# Mutating a minibinder against a bacterial restriction endonuclease

The starting binder covers one face of the N-terminal helix of a bacterial restriction endonuclease, where a stripe of leucines and isoleucines runs between lysines and glutamates. The binder has 66 residues in three helices.

Target sequence: MNSAIELKQLKKEIKALKKQIAILTEKNEDKIPVYQYSKIRDVELKKLFKIEKKLSTTVFNNWFNNEICLNEEVINFLQKLIEQHGNLIGDYNEEDLKIYHIAPLLSKVNFFLKDKEIRGFYELPMSYTTEQFILNGNADFVVSEGLIESKKPYFFIQEFKRHEEYGNPRPQLLAELISAVELNEWIFIKGAYIAGSNWYFVILEKLALHKYQYFISQQFNSTKIEDLKSIYKNLLYVKNEILAAITG

Starting binder: MSRRVRRALRRMARRLRILEASDDVREVRRGVRRVRRALSRAVPDEAKYEALGPALFEEWLRYRGR

Modelled complex:
């Protein structure tokens, strides 16, 4: 008798709690659409932003026609990197490519500048919130101001995820670059995306709020010494550009 | 409202559906108490009042037992 009465009262309380939780859930800011960086496609990107790929024969000139000379030690490192991994890159999974190829290259360039409070962040959590949508997720590698927490992200590198339908690195990179220019009130930003041995450099320019154009470089093949030297120089140019910006 | 709070609310809703189907009074009593405590921790009373309004907030207080 008492158990049957109590159970009936508890069932009434369950109905009340369900109603309250539904209302609380409906009033949550998370009701606006959330897009994950790792799953965003070109279609969604064009739905959210007015964004257009442009062609230019000159936009990369200052970046790629730099006067950087590589010393013998660096050249030997790059040659060894190709010798040890070049024939295997096509068979590497995402983690092997990062650990054995990309990370050693980035470490040799050396984006860890403790005195300037700048370093590379792997798998950096990012979010860009507007009244109409949220972009959310992790960026693969970001050169940013800050040592404990990222404060100002300057340069992004995104790798292709071979086992995911939505792992296209270009639309993910573009969404991350857009987030960075809007959060930091910049008008342009540099990045790169990688598919296996193929590197592509990107410049994104803000034309107006949520309106952009972007440029994609020629392909660089990291298994070829001439291209790998160019990749290294292009990365070093970005490092020097960041250093010049924070001292100026 | 944070992503953590939203996940907690969804978890509570799923638990309540399970409890609603149960005839075990001890399981239901314990489960309802746990959901009530989780809801109290997840959403402050000020935010509950704002979202639910006066009538539903009074209903919350009546069942909370405080």
């Amino acid at each position: 008798m008492n158990s049957a009465i109590e159970l009936k009262q508890l069932k009434k309380e369950i109905k009340a709690l369900k109603k309250q939780i539904a209302i609380l859930t409906e009033k949550n800011e998370d009701k606006i659409p959330v897009y994950q960086y790792s799953k965003i496609r070109d279609v969604e990107l064009k739905k959210l932003f007015k964004i257009e790929k442009k062609l230019s024969t000159t936009v990369f000139n200052n970046w790629f026609n730099n006067e950087i000379c590589l010393n013998e030690e660096v050249i030997n490192f790059l040659q060894k990197l190709i010798e040890q991994h070049g024939n295997l890159i096509g068979d590497y999974n995402e983690e092997d490519l990062k650990i054995y190829h990309i990370a050693p290259l980035l470490s040799k360039v050396n984006f860890f500048l403790k005195d300037k409070e700048i370093r590379g962040f792997y798998e950096l959590p990012m979010s860009y919130t507007t009244e109409q949508f949220i972009l959310n997720g992790n960026a693969d590698f970001v050169v940013s101001e800050g040592l404990i927490e990222s404060k100002k992200p300057y340069f992004f590198i995104q790798e292709f995820k071979r086992h995911e339908e939505y792992g296209n690195p270009r639309p993910q990179l573009l969404a991350e670059l857009i987030s960075a220019v809007e959060l930091n009130e910049w008008i342009f930003i540099k990045g790169a995306y990688i598919a296996g041995s193929n590197w592509y450099f990107v410049i994104l320019e803000k034309l107006a709020l949520h309106k952009y154009q972007y440029f994609i470089s020629q392909q660089f093949n990291s298994t070829k010494i001439e291209d790998l030297k160019s990749i290294y120089k292009n990365l070093l140019y970005v490092k020097n550009e960041i250093l010049a910006a924070i001292t100026g | 409202m944070s992503r953590r709070v939203r996940r907690a609310l969804r978890r509570m809703a799923r638990r309540l559906r399970i409890l609603e189907a149960s005839d075990d009074v001890r399981e239901v009593r314990r489960g309802v108490r746990r959901v009530r405590r989780a809801l109290s921790r997840a959403v402050p009373d000020e935010a509950k009042y704002e979202a639910l309004g006066p009538a539903l907030f009074e209903e919350w207080l009546r069942y909370r037992g405080r």

All structures and effects on binding described here are computed predictions, not laboratory measurements. Each design mutates the reference, meaning the best binder so far, and is compared with it. Residues are the binder's unless labelled as the target's.

## Design 1: Arg3Pro, Ala51Leu

What do Arg3Pro in helix 1 and Ala51Leu in helix 2 do?

Result: Predicted binding is about the same, so the starting binder remains the reference. Leu51 keeps alanine's contact with target Lys27, adds a backbone hydrogen bond to it and reaches target Leu24, without evident benefit. Position 3 makes no steady contact either way.

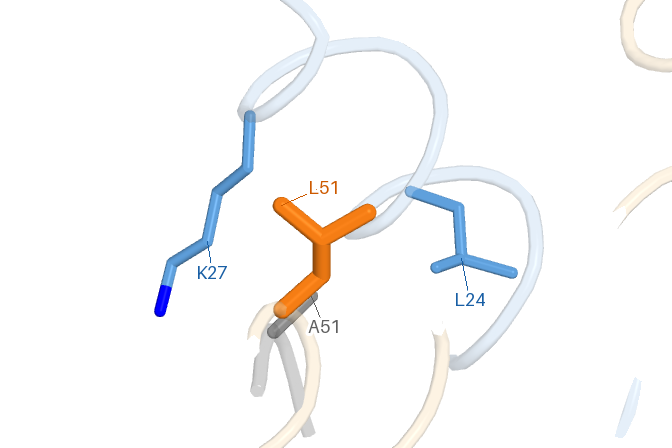
Ala51Leu beside target Leu24 and Lys27, with the old side chain gray, the new one orange and target residues blue. These views use one predicted model apiece and draw its polar contacts as dashes; the discussion ignores those that don't recur across predictions.

## Design 2: Arg3His, Glu20Tyr, Asp23Tyr

How do Arg3His and Glu20Tyr in helix 1 fare with Asp23Tyr in the following loop?

Result: They are predicted to be harmless, with no real gain, and are not kept. Tyr20 trades a salt bridge with target Lys18 for packing against target Lys11 and Lys15, possibly an even exchange. His3 and Tyr23 only graze the target.

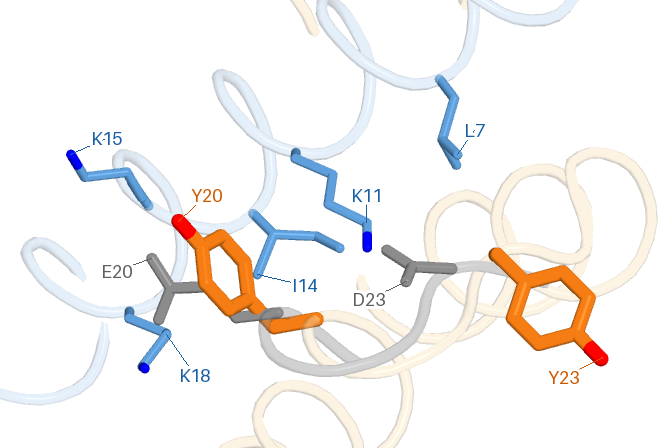
Glu20Tyr and Asp23Tyr with target Leu7, Lys11, Ile14, Lys15 and Lys18.

## Design 3: Leu16Ala, Leu39Ala, Tyr63Phe

What follows from Leu16Ala, Leu39Ala and Tyr63Phe, one in each helix?

Result: This is a far poorer predicted binder, and it cannot be placed reliably on the target. In the reference, Leu16 covers target Ile14, Leu17 and Lys18, Leu39 meets target Ile21, and Tyr63 touches target Glu13 and Ala16. The alanines probably hollow out the hydrophobic interface, though no mutation is tested alone.

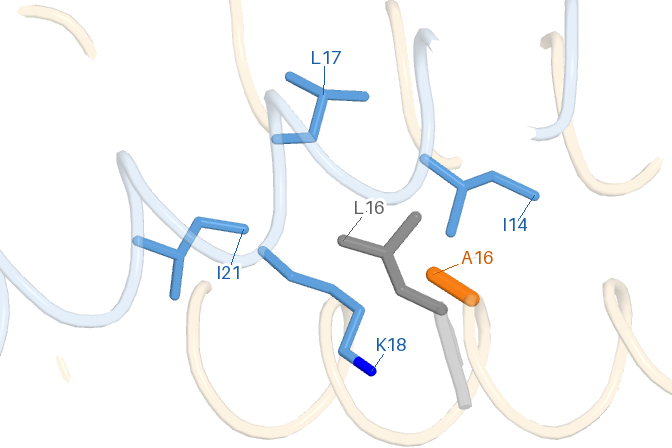
Leu16Ala, overlaid on the reference pose, with target Ile14, Leu17, Lys18 and Ile21.

## Design 4: Arg3Pro, Pro44Glu, Ala55Trp

What if Arg3Pro accompanies Pro44Glu in helix 2 and Ala55Trp in helix 3?

Result: The modelled interaction gets stronger, and this becomes the reference. Where Ala55 has no steady contact, Trp55 lies against target Phe49, Lys50 and Lys211. Pro3 now meets target Glu131 and Gln132, while position 44 still has no steady partner. The binder shifts, gaining contacts with target Leu48 and Gln132 as Leu52 and Leu56 lose theirs on the target helix. Engaging this second patch plausibly explains the gain, although the mutations' shares cannot be separated.

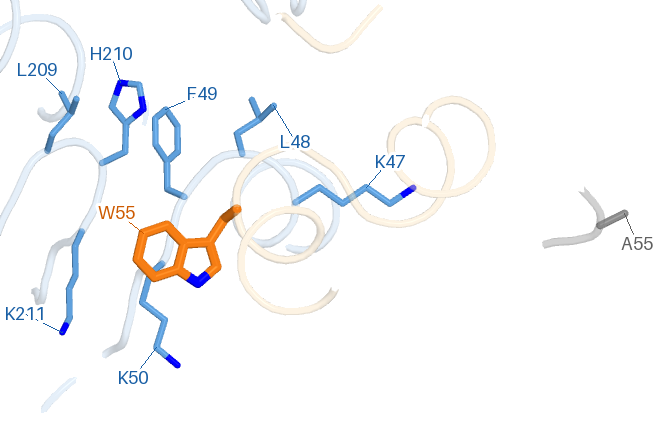
Ala55Trp with target Lys47 to Lys50 and Leu209 to Lys211, the old binder overlaid on the new pose.

## Design 5: Arg17Asp, Glu50Gln, Gly53Asp

What comes of Arg17Asp in helix 1, Glu50Gln in helix 2 and Gly53Asp in the next loop?

Result: The design is expected to be a much stronger binder, and all three carry forward. Arg17 has no steady partner, whereas Asp17 forms a salt bridge with target Lys18. Asp53 rests against target Lys47, which glycine only brushes, and Gln50 gives up a faint contact with that lysine. Arg7 also pairs with target Glu131, and Pro54 gains a backbone hydrogen bond to target Gln132. The new acids probably suit this lysine-rich surface.

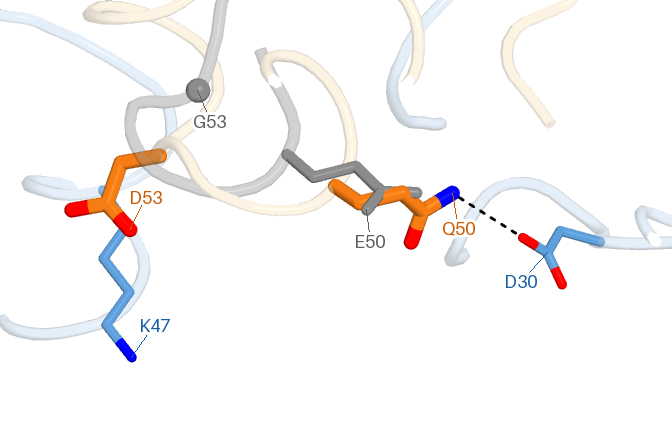
Gly53Asp and Glu50Gln with target Asp30 and Lys47.

## Design 6: Arg4Ser, Trp55Glu

How does the binder respond to Arg4Ser in helix 1 and Trp55Glu in helix 3?

Result: It is predicted to bind far worse, so the reference stands. Trp55 spans target Lys47 to Lys50 and hydrogen-bonds to the backbone of target Lys46, while Glu55 holds no steady contact. Arg7, Tyr49 and Asp53 also lose partners. Since Ser4 gives up only a marginal contact with target Glu131, the missing ring is the likelier cause.

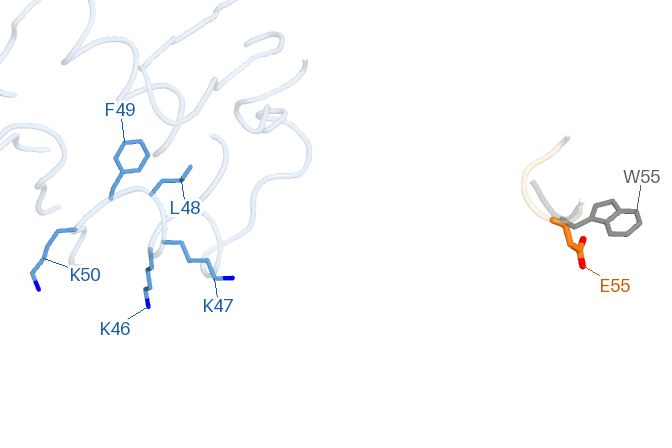
Trp55Glu with target Lys46 to Lys50.

## Design 7: Leu39Asn, Trp55Phe

What about Leu39Asn in helix 2 with Trp55Phe in helix 3?

Result: The pair is predicted to be very harmful and is dropped. Polar Asn39 only skims target Gln20 and Ile21, where leucine packs. Phe55 is aromatic but smaller than tryptophan and lacks its ring NH, which may be why it keeps no steady contact. Either mutation could account for the decline.

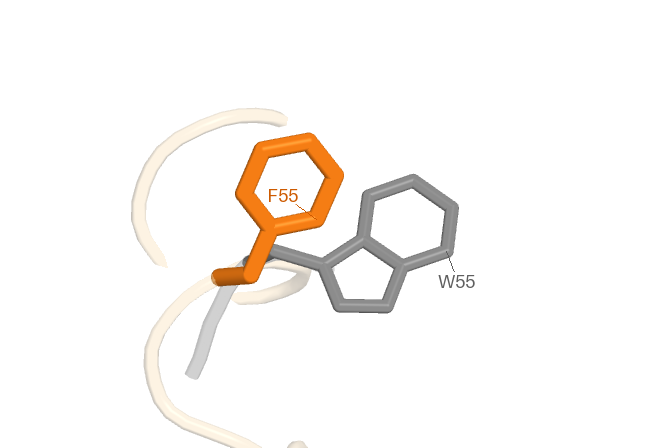
Trp55Phe, the old binder overlaid on the new pose, with no target residue near enough to draw.

## Design 8: Leu9Phe, Leu39Phe, Pro54Val

What happens with Leu9Phe, Leu39Phe and Pro54Val, one per helix?

Result: The modelled interaction gets much weaker, and none is kept. Both phenylalanines retain the leucines' contacts and reach target Leu24, but the binder shifts. Val54 loses proline's hold on target Lys47, Leu48, Gln132 and Phe133. The rings may displace the binder, or rigid proline may be needed to seat helix 3.

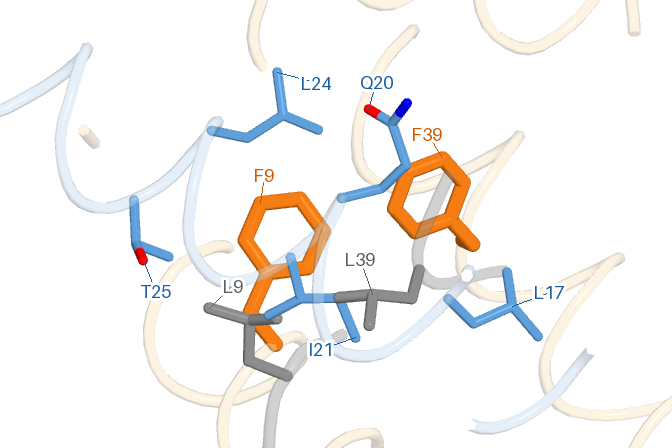
Leu39Phe and Leu9Phe with target Leu17, Gln20, Ile21, Leu24 and Thr25, the old binder overlaid on the new pose.

## Design 9: Val25Met, Arg29Tyr, Leu39Gln

What do Val25Met, Arg29Tyr and Leu39Gln do along helix 2?

Result: They make a much poorer predicted binder and are set aside. Met25 exchanges target Glu6 for target Leu10. Tyr29 also meets that leucine, losing arginine's salt bridge to target Glu6. Gln39 hydrogen-bonds to target Gln20 but leaves target Ile21. The lost charge pair and hydrophobic packing probably outweigh the additions.

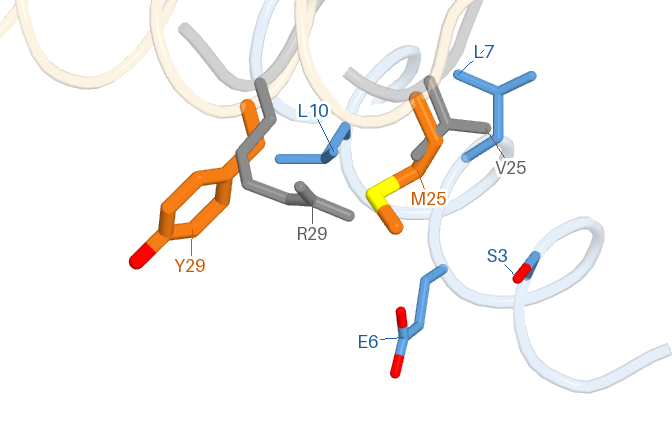
Val25Met and Arg29Tyr with target Ser3, Glu6, Leu7 and Leu10.

## Design 10: Pro3Arg, Trp60Tyr

How does Pro3Arg, restoring the original residue in helix 1, fare with Trp60Tyr in helix 3?

Result: This design is predicted to bind better and becomes the reference. Arg3 keeps proline's contact with target Ile32 and adds target Glu29, which Arg6 now touches too. Met1 gains backbone hydrogen bonds with target Asn28 and Asp30. Position 60 has no steady contact before or after, so the gain may come from arginine suiting this acidic loop, though an indirect effect of Tyr60 remains possible.

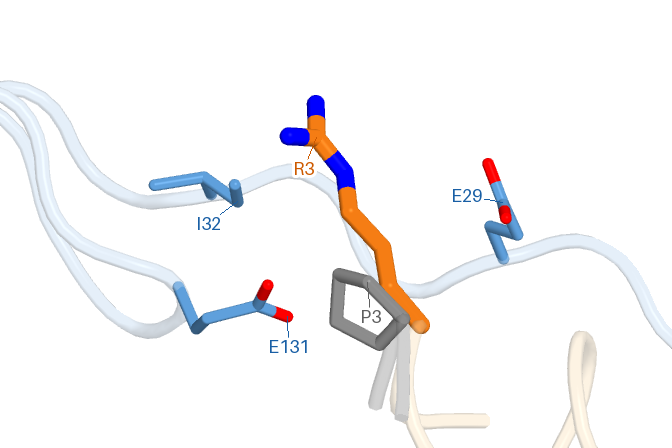
Pro3Arg with target Glu29, Ile32 and Glu131.

## Design 11: Gln50Glu, Asp53Gly, Trp55Glu

What follows from Gln50Glu, Asp53Gly and Trp55Glu, around the turn into helix 3?

Result: A far weaker binder is expected, leaving the reference unchanged. Glu50 loses glutamine's hydrogen bond to target Asp30, and Gly53 lets go of target Lys47. Glu55 engages only target Lys50, probably a poor substitute for tryptophan's broad surface.

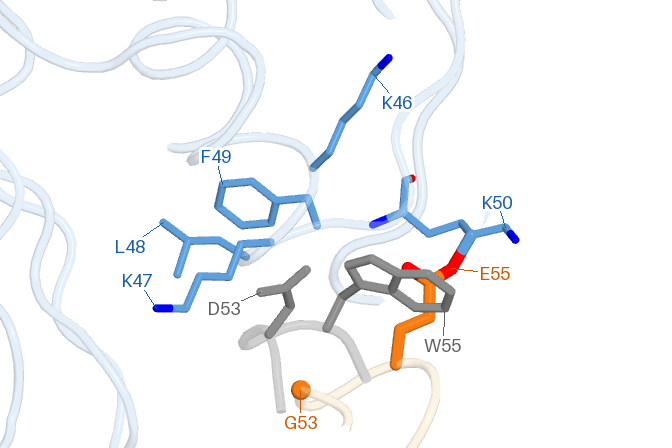
Trp55Glu and Asp53Gly with target Lys46 to Lys50.

## Design 12: Leu9Ile, Val28Phe

What is the effect of Leu9Ile in helix 1 and Val28Phe in helix 2?

Result: Together they are predicted to be very harmful, and neither stays. Ile9 loses target Ile21. Phe28 adds target Lys11 and Ile14 to valine's contacts, yet distant Met1 and Arg6 lose hydrogen bonds. The altered shapes may disturb how the helices sit together.

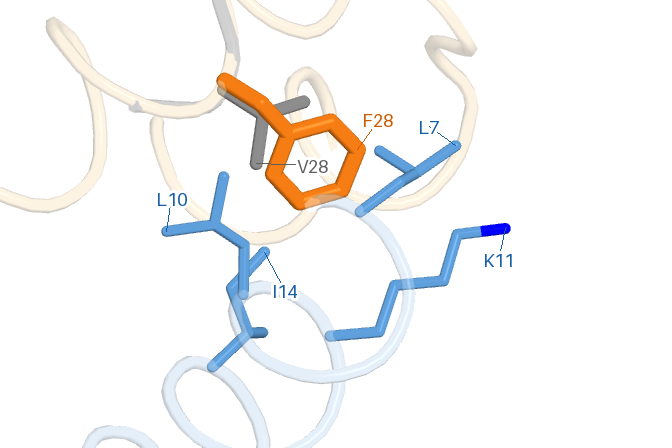
Val28Phe with target Leu7, Leu10, Lys11 and Ile14.

## Design 13: Leu16Trp, Val28Asp, Arg29Lys

What if Leu16Trp in helix 1 joins Val28Asp and Arg29Lys in helix 2?

Result: The design is predicted to bind much worse and is discarded. With no dependable placement, its contacts are unknown. Tryptophan may crowd leucine's site at target Ile14 and Leu17, while aspartate puts a charge where valine meets target Leu7 and Leu10. Lys29 retains the charge that pairs with target Glu6.

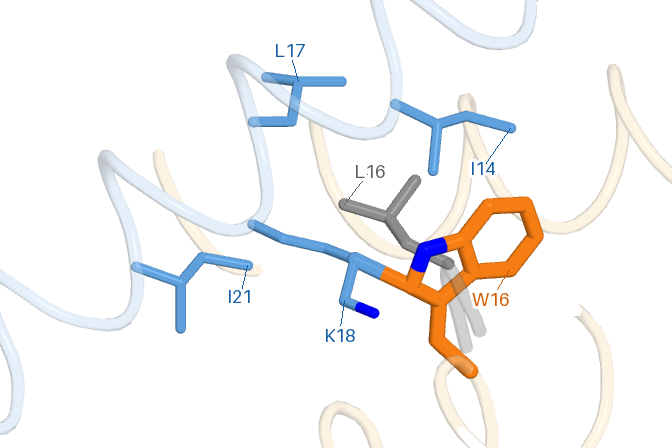
Leu16Trp with target Ile14, Leu17, Lys18 and Ile21.

## Design 14: Leu9Phe, Arg10Lys, Leu16Met

How do Leu9Phe, Arg10Lys and Leu16Met, all in helix 1, fare?

Result: The modelled interaction gets far weaker, so the reference holds. Met16 keeps leucine's partners, Phe9 adds target Thr25, and position 10 stays unengaged. Met1 and Arg6 lose hydrogen bonds, but the contacts do not clearly explain so large a drop.

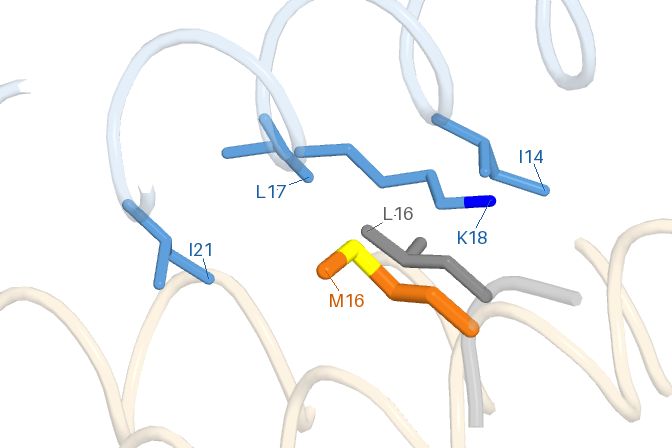
Leu16Met with target Ile14, Leu17, Lys18 and Ile21.

## Design 15: Glu20Ala, Phe57Leu

What do Glu20Ala in helix 1 and Phe57Leu in helix 3 bring?

Result: This is a much poorer predicted binder and is not kept. Ala20 retains the backbone hydrogen bond to target Lys11 but loses packing with target Ile14 and the salt bridge to target Lys18. Leu57 scarcely reaches phenylalanine's partner, target Gln132, and Met1 loses hydrogen bonds. Both smaller side chains may contribute.

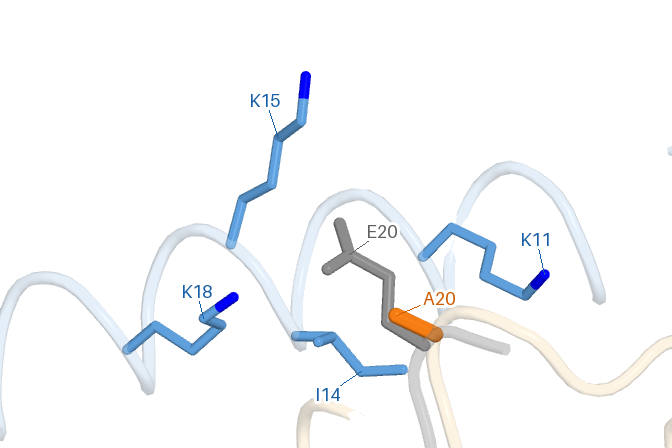
Glu20Ala with target Lys11, Ile14, Lys15 and Lys18.

## What does this target want from a binder?

Design 10 is the best overall and is predicted to bind far better than the start. It carries Arg17Asp, Pro44Glu, Glu50Gln, Gly53Asp, Ala55Trp and Trp60Tyr.

Final binder: MSRRVRRALRRMARRLDILEASDDVREVRRGVRRVRRALSRAVEDEAKYQALDPWLFEEYLRYRGR

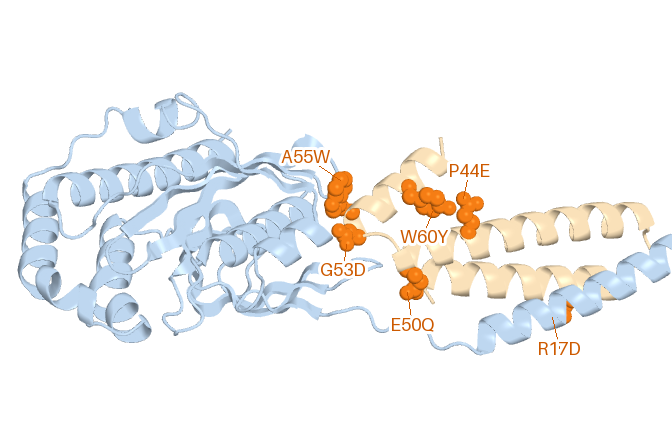
The final complex, target pale blue and binder pale orange, with side chains that differ from the start as orange spheres.

The predictions favor aliphatic side chains along the target's hydrophobic stripe: leucines at binder positions 9, 16 and 39 and valines at 25, 28 and 32. Complementary charges flank them, with Asp17 and Glu20 at target Lys18, Arg29 at target Glu6 and Arg36 at target Glu13.

They also favor reaching beyond that helix, with Asp53, Pro54, Trp55 and Phe57 on the patch around target Lys47 to Lys50 and Gln132, and Arg3 beside target Glu29. Because mutations come in groups, each preference is an inference. Designs predicted to bind worse suggest what to avoid: replacing Trp55 or Pro54, trimming Glu20 and Phe57 together, or making the central aliphatic residues smaller, polar or bulkier, even when the bulk adds contacts.